The target was a bacterial STAS/SEC14 domain-containing protein.

Target sequence: MAVTVIEGVDGKAIEVRMNGTLTHEDYQHFVPVIEKRIEQSGKIRLLVILDDFDGWTAGAMWDDIKFDVKHFSDIERLAIVGETKWESAMATFCRPFTTAAIKYFDHAELKAAEEWISEESD

Starting minibinder sequence: SLAALRLFLRHFKKFIKLLEEFIEELRRRIEEEDDDDEEDEEELEVAEAFLRMFKRLERKLERMIENGGEDDLDEYEKKALGFAAFFFFKFLR

Modelled complex:
């Protein structure tokens, strides 16, 4: 199972590409990379690309819960490249929990997602 | 919308089942190890607290659906829903 992490040039953006079923071992690899960038920069922007993403093992799901609890306020922008039908529900339901800007992009819109994640703040 | 609540609840139930599986695996590890490490027992307590929160939210969402989606959420329930949405919707297909 492969998770690929690419750090952006400007120090804030991190690209995470996910394929198949995520495992505890995958989280052990990519979480420290993200946490190091948070320590260096404070708030970060995540570009998550779902390539044939099939979900989590139980251990990975727990790892993601722990990551989200610890870091929900450290993320200022979250771009999800994959299925877009959830964007309206996501925006409505997450508002009381986080101030992060969250957008969904279709796979054909990857370049737009990269541009949005790198945009100067409004 | 009522349709969005039903779809969310369907996925939410799957994630609750995964958390139950994790908790069961952790309990087995604690029983099998001759290690009195407080960290494993504390992690189990935290995971169980999350499970209780998610199950409370599940019951509330089921009631909202039965009532046509017109129940109000209190402030705790709104935050729990926001957390669940942030966690689950970012990975839904």
């Amino acid at each position: 199972m492969a998770v690929t992490v690419i750090e952006g040039v400007d120090g804030k953006a991190i690209e995470v590409r996910m394929n198949g079923t995520l495992t505890h071992e995958d989280y052990q690899h990519f979480v420290p990379v993200i946490e190091k960038r948070i320590e260096q920069s404070g708030k970060i922007r995540l570009l998550v690309i779902l390539d044939d993403f099939d979900g989590w093992t139980a251990g990975a799901m727990w790892d993601d819960i722990k990551f989200d609890v610890k870091h929900f306020s450290d993320i200022e922008r979250l771009a999800i490249v994959g299925e877009t039908k959830w964007e309206s529900a996501m925006a409505t339901f997450c508002r009381p929990f986080t101030t992060a800007a969250i957008k969904y992009f279709d796979h054909a819109e990857l370049k737009a997602a990269e541009e949005w994640i790198s945009e100067e703040s409004d | 919308s009522l349709a969005a609540l039903r779809l969310f609840l369907r996925h939410f139930k799957k994630f609750i089942k995964l958390l139950e599986e994790f908790i069961e695996e952790l309990r087995r590890r604690i029983e099998e190890e001759d290690d009195d490490d407080e960290e494993d027992e504390e992690e189990l307590e935290v995971a169980e607290a999350f499970l209780r929160m998610f199950k409370r939210l599940e019951r509330k969402l089921e009631r909202m659906i039965e009532n046509g989606g017109e129940d109000d959420l209190d402030e705790y329930e709104k935050k729990a829903l926001g957390f669940a949405a942030f966690f689950f919707f970012k990975f839904l297909r």

All structures and binding effects described here were predicted by computation, and none should be taken as an experimental finding.

The first variant was E43S+F86I. The binder's Glu43, in helix 2, lay against the target's Trp62, hydrogen-bonded to it and formed a salt bridge with Lys66. Phe86, in helix 3, touched the target's Asp68, Phe72, Cys94, Phe97, Thr98 and Ile102. With these mutations engineered in, the target was predicted to find the binder a far looser partner. No reliable bound arrangement emerged, so neither mutation could be singled out, though losing Glu43's polar bonds or Phe86's broad ring could have contributed. The starting design remained the incumbent.

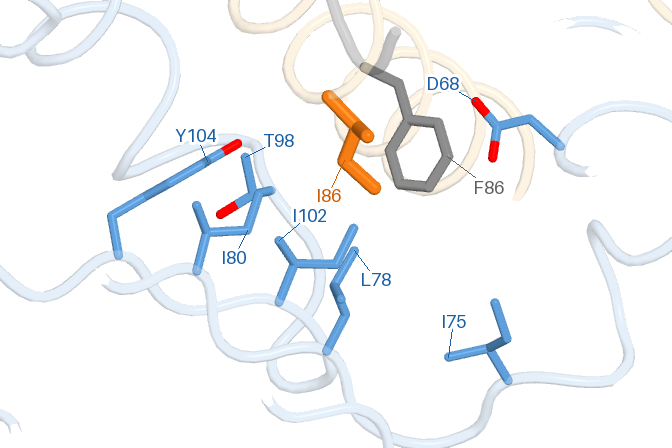
F86I near the target's Asp68, Leu78, Thr98 and Ile102, with the old side chain gray, the new one orange and target residues blue. The close-ups each come from a single predicted structure, whose polar contacts are dashed; the text goes by what most predictions agree on, which may be fewer bonds.

L18F+F50M changed Leu18 in helix 1, which touched the target's Ala58 and Met61, and Phe50 in helix 2, which touched its Trp62, Ile65 and Val69. Predicted affinity turned out essentially unchanged, and the incumbent stayed. The binder shifted: Phe18 additionally reached the target's Ile65, Met50 traded Ile65 for Lys66, and other helix 1 contacts came and went. The gains and losses probably cancelled.

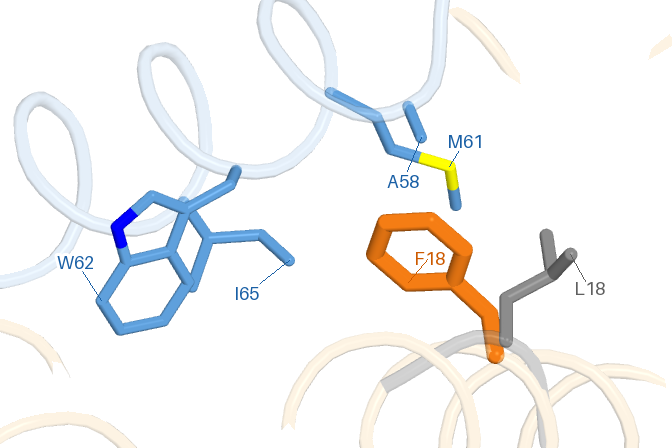
L18F beside the target's Ala58, Met61, Trp62 and Ile65, with the old binder superimposed on the new pose.

L19F+L92E altered Leu19 in helix 1, which rested on the target's Met61 and Trp62, and Leu92 in the binder's tail, which rested on the target's Trp86. The pair made predicted binding far weaker and was discarded. The binder could not be placed with confidence. Crowding by the larger ring or a charge at a hydrophobic contact might have been responsible.

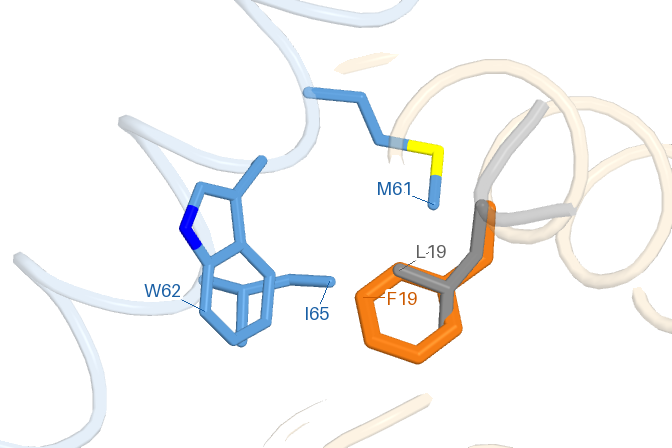
L19F beside the target's Met61, Trp62 and Ile65, with the variant superimposed on the earlier pose.

F87T replaced a helix 3 ring that lay against the target's Trp56, Met61, Asp64 and Ile65. In the modelled complex, this was an affinity-enhancing change, and the variant became the incumbent. Thr87 still touched the target's Ile65 and added a hydrogen bond to Asp68, while the binder's Leu5 reached the target's Phe93. Several other contacts disappeared, but a small hydroxyl-bearing side chain plausibly suited the neighboring acidic residues better than a bulky ring.

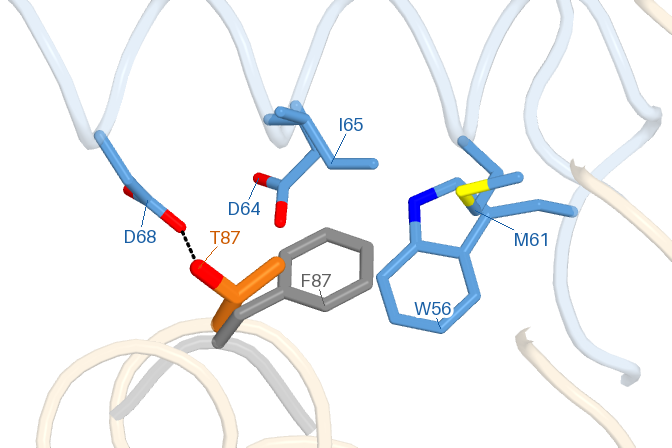
F87T among the target's Trp56, Met61, Asp64, Ile65 and Asp68.

A3Y+K90R changed Ala3 in helix 1, which had no consistent target contact, and Lys90 in helix 3, which formed salt bridges with the target's Asp64 and Asp68. The mutations were predicted to leave the binder neither tighter nor looser than the incumbent, and were not kept. Arg90 preserved the salt bridges, and Tyr3 only grazed the target's Trp86 and Ala89. Either positive side chain seemed able to serve the acidic pair.

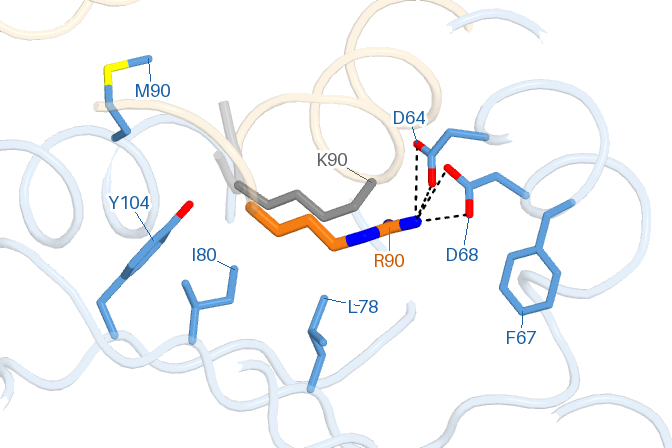
K90R with the target's Asp64, Asp68 and surrounding residues.

F89A removed a helix 3 ring that, in the incumbent, leaned on the target's Met90. Incorporating it was not expected to alter affinity appreciably, so the incumbent stood. Ala89 touched the target's Ile102 instead. Elsewhere the binder gained contacts with the target's Ala89 and Phe97 and lost some with Trp86 and Ile65. The ring apparently contributed little on balance.

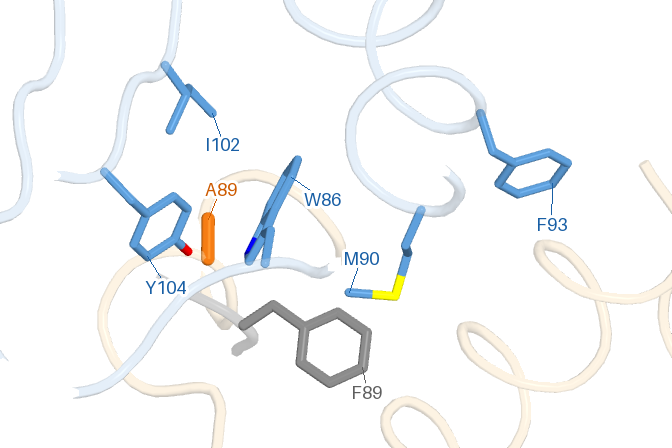
F89A near the target's Trp86, Met90, Phe93, Ile102 and Tyr104.

F91Y added a hydroxyl to Phe91, a helix 3 residue nestled against the target's Phe53 and Trp56. The target was predicted to find this variant a looser partner, and it was set aside. Tyr91 kept the same neighbors, and the binder's Arg93 even gained a salt bridge to the target's Glu83, so the contacts did not explain the decline. One possibility was the cost of moving a hydroxyl out of water into a largely hydrophobic pocket.

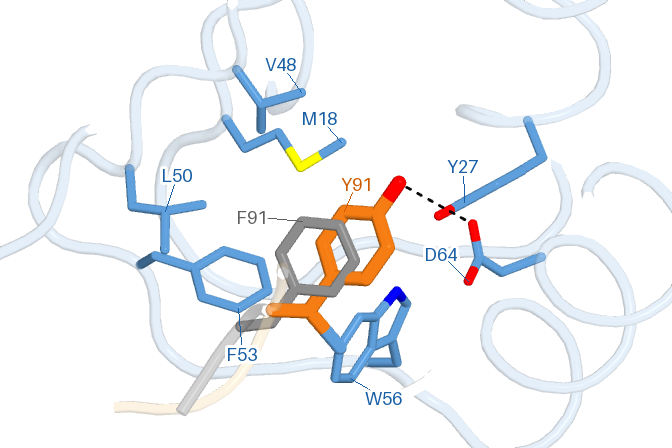
F91Y among target residues including Met18, Leu50, Phe53 and Trp56.

F22V+T87Q shrank Phe22 in helix 1, which covered the target's Ala58, Gly59 and Trp62, and lengthened Thr87, the partner of the target's Ile65 and Asp68. Computed affinity came out about the same, and neither mutation was retained. Val22 lost the target's Gly59, while Gln87 kept a hydrogen bond to Asp68 and added one to the backbone of Ile65. Position 87 seemed to accept a longer polar residue, although a gain there could have masked a loss at position 22.

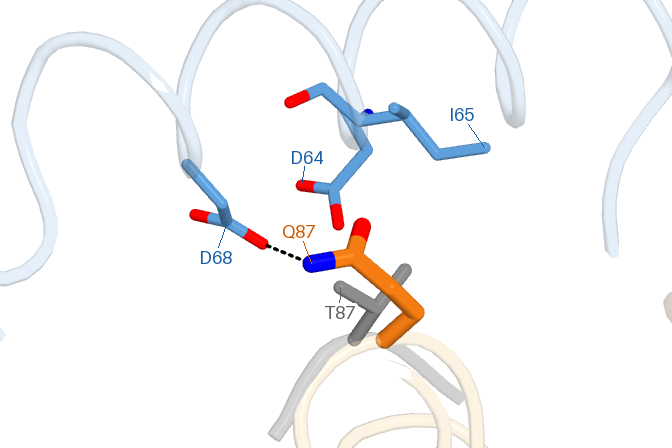
T87Q beside the target's Asp64, Ile65 and Asp68.

F83H changed a helix 3 ring that contacted the target's Ile65, Asp68, Val69 and Phe97. It made modelled binding much weaker, and the incumbent stayed. His83 touched only the target's Val69 and Phe72, and the binder's Phe50 and Phe86 lost their respective contacts with Ile65 and Phe72. The smaller, more polar histidine probably covered this hydrophobic surface poorly and unsettled its neighbors.

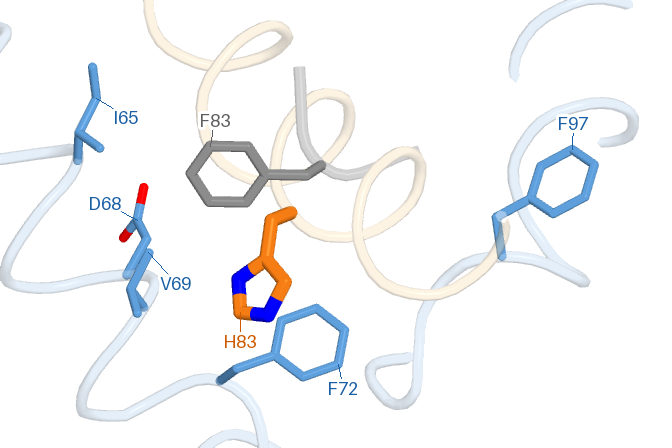
F83H with the target's Ile65, Asp68, Val69, Phe72 and Phe97.

E43Q+F50D changed two helix 2 residues: Glu43, bonded to the target's Trp62 and Lys66, and Phe50, seated on its Trp62, Ile65 and Val69. This was predicted to be a strongly affinity-reducing change and was dropped. There was no dependable complex to inspect. Glutamine could not have formed the salt bridge, and aspartate would have brought a charge to a hydrophobic patch, so either mutation might have done the damage.

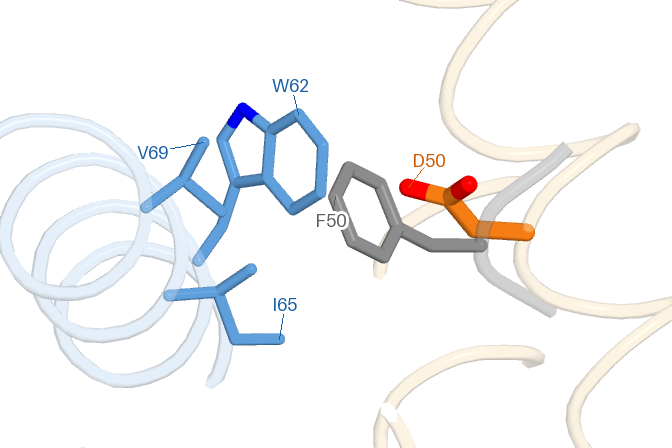
F50D near the target's Trp62, Ile65 and Val69, with the variant superimposed on the earlier pose.

A4S+F50V changed Ala4 in helix 1, which touched the target's Phe93, and again replaced the Phe50 ring over the target's Trp62, Ile65 and Val69. By prediction, the pair made a looser binder than the incumbent, and it was not carried forward. Ser4 kept its contact, but Val50 merely brushed Trp62 and Ile65. Valine was probably too short to span the patch, though a contribution from the serine could not be excluded.

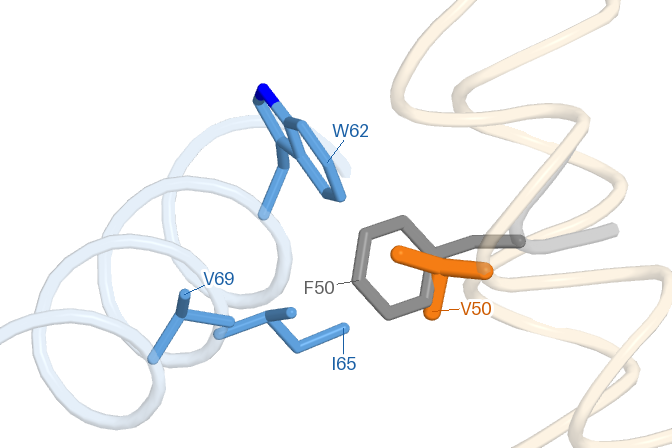
F50V facing the target's Trp62, Ile65 and Val69.

F86L+F88L replaced two helix 3 rings. Phe86 touched the target's Asp68, Phe72, Phe97, Thr98 and Ile102, and Phe88 touched its Ile65. Incorporating both was predicted to boost affinity, and this variant became the incumbent. Leu86 retained the target's Asp68 and Phe72, while Leu88 only skimmed Met90. The binder's Leu73 and Lys78 reached the target's Phe97, and its Phe83 moved from Ile65 and Asp68 onto Phe72. Less bulk may have let helix 3 settle more comfortably, but the two mutations' shares could not be separated.

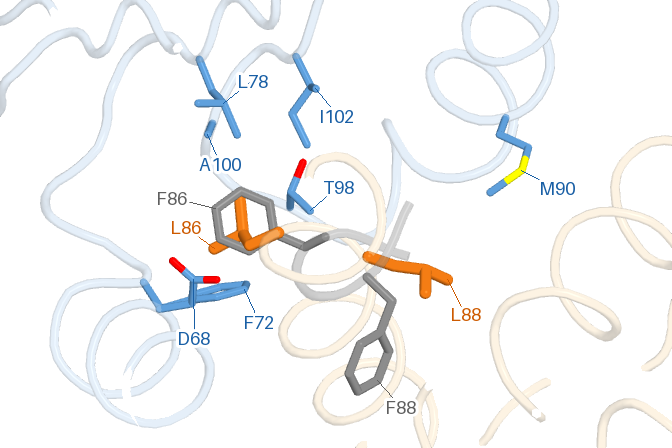
F86L+F88L with target residues including Asp68, Phe72, Met90 and Ile102.

F54R+K78E changed Phe54 in helix 2, which rested on the target's Ile65, and Lys78 in helix 3, which lay along its Phe97. With these built in, the target was expected to find the binder a much looser partner, so the incumbent held. Arg54 made no lasting target contact, Glu78 still touched Phe97, and the binder's Leu86 came away from the target's Asp68 and Phe72. Replacing a hydrophobic contact with a charge was a likely cause, though the charge reversal could also have mattered.

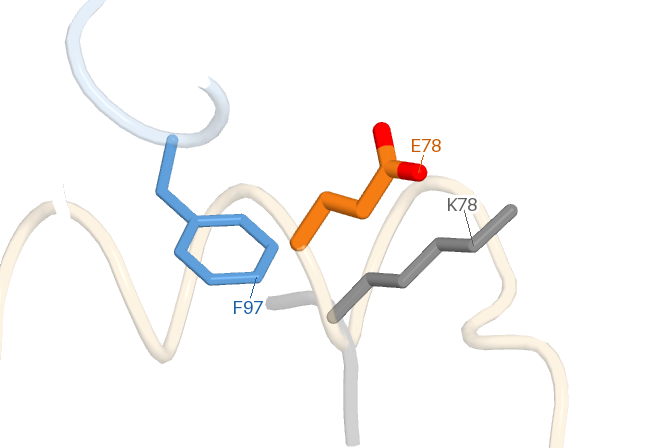
K78E beside the target's Phe97.

L5M+F89A changed Leu5 in helix 1, which touched the target's Phe93, and Phe89, which by now contacted its Ile80, Met90, Ala91, Cys94 and Ile102. Predicted affinity turned out higher, and both mutations entered the incumbent. Met5 stayed on Phe93, while the binder's Ala89 touched the target's Trp86 and Ile102 and made a backbone hydrogen bond to Tyr104. The small side chain may have let the backbone approach more closely. Because F89A alone had been neutral earlier, the gain could have come from Met5, from the leucines now flanking Thr87 making alanine more useful, or from both.

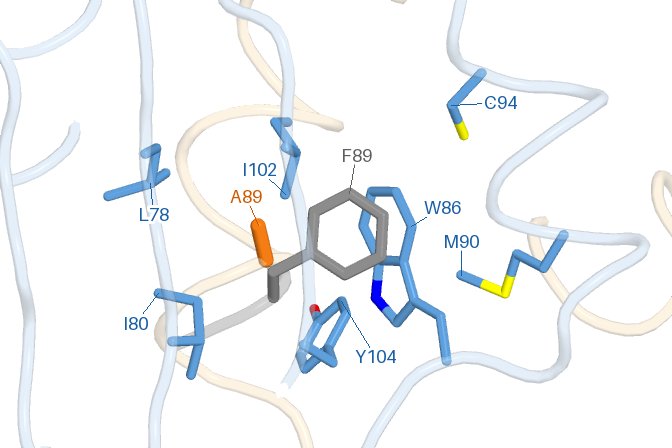
F89A among target residues including Trp86, Met90, Ile102 and Tyr104.

A89R put a long, charged side chain in place of that alanine, next to the target's Trp86, Ile102 and Tyr104. It made computed binding far weaker and was rejected. Arg89 touched only Tyr104, without the backbone hydrogen bond, and the binder's Leu81, Ala85 and Leu86 lost contact with the target's Phe93, Cys94 and Phe72, respectively. Accommodating arginine probably displaced helix 3.

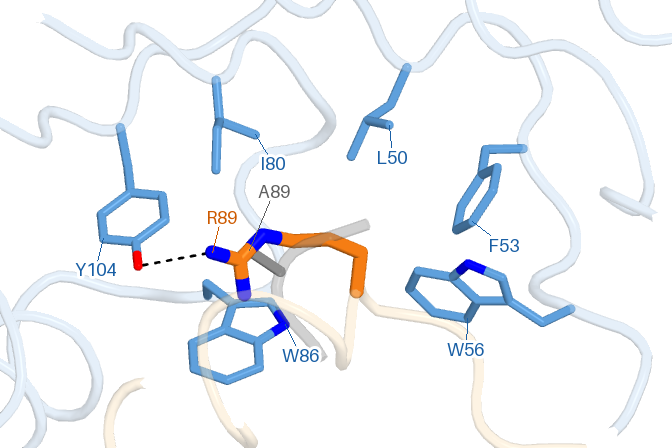
A89R near target residues including Ile80, Trp86 and Tyr104, with the old binder superimposed on the new pose.

F83Y+L88I changed Phe83, then against the target's Val69 and Phe72, and Leu88, in light contact with its Trp86. For the modelled complex this was a roughly affinity-neutral change, and the incumbent remained. Both new side chains kept their predecessors' contacts. Unlike histidine, tyrosine preserved the six-membered ring at position 83, which may have been what this surface needed.

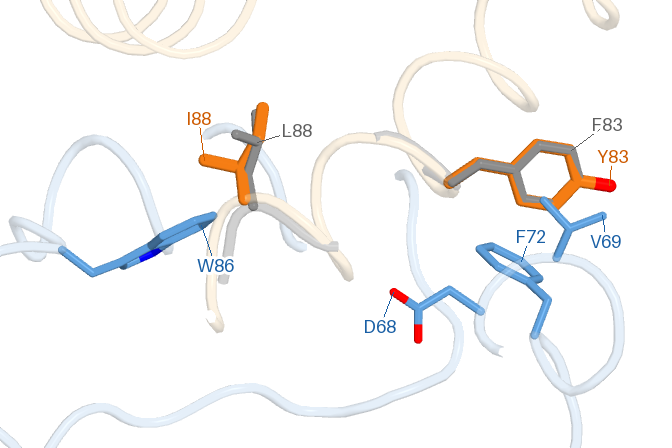
F83Y+L88I with the target's Asp68, Val69, Phe72 and Trp86.

L81Y+L88I combined the same change to Leu88 with one to Leu81, a helix 3 residue touching the target's Phe93 and Phe97. The pair was predicted to make a far looser binder than the incumbent and was not adopted. Tyr81 kept only Phe97, Ile88 grazed the target's Met90, and the binder's Leu86 lost the target's Phe72. Since L88I had been tolerated in the preceding variant, the bulkier tyrosine was the likelier cause.

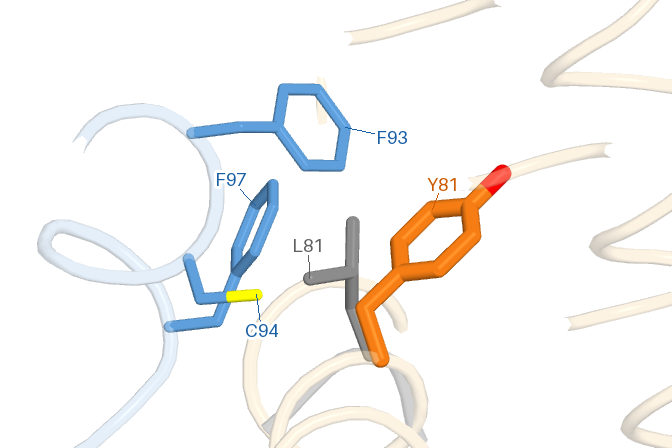
L81Y beside the target's Phe93, Cys94 and Phe97.

The best design overall was therefore L5M+F86L+F87T+F88L+F89A. It was predicted to bind far better than the starting design, with a confidently modelled interface.

Final sequence: SLAAMRLFLRHFKKFIKLLEEFIEELRRRIEEEDDDDEEDEEELEVAEAFLRMFKRLERKLERMIENGGEDDLDEYEKKALGFAALTLAKFLR

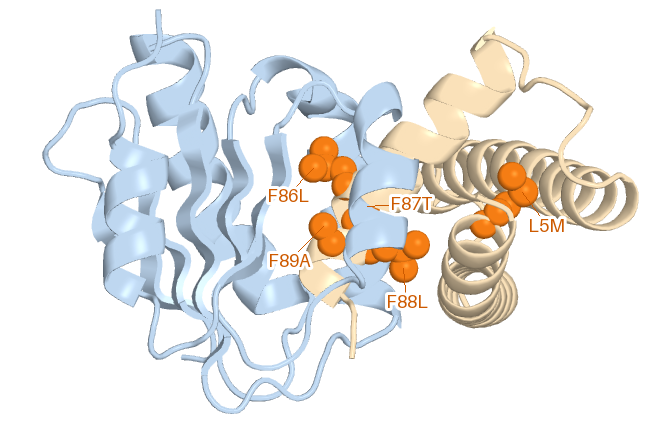
The whole final complex, with the target pale blue, the binder pale orange and the side chains that differ from the start shown as orange spheres.

Taken together, the predictions favored broad hydrophobic coverage of this target. The binder's Phe15, Leu18, Leu19, Phe22, Phe50 and Phe54 covered the target helix bearing Met61, Trp62, Ile65 and Val69, while its Met5, Phe8, Leu73 and Leu81 met the target's Phe93 and Phe97 region. Position 83 did best with phenylalanine or tyrosine, and position 91 with phenylalanine. The favored polar residues had specific partners: glutamate at 43 for the target's Trp62 and Lys66, a hydrogen-bonding residue such as threonine at 87 for Asp68, and lysine or arginine at 90 for Asp64 and Asp68.

The predictions also favored less bulk near the end of helix 3, with leucines together at 86 and 88, and alanine at 89 alongside Met5. They argued directly against histidine at 83, arginine at 89 and tyrosine at 91. Less certainly, because the mutations came in pairs, they argued against removing the charge at 43, shrinking 50 to valine, enlarging 81 to tyrosine, or placing charges at the binder's hydrophobic positions 50, 54 and 92.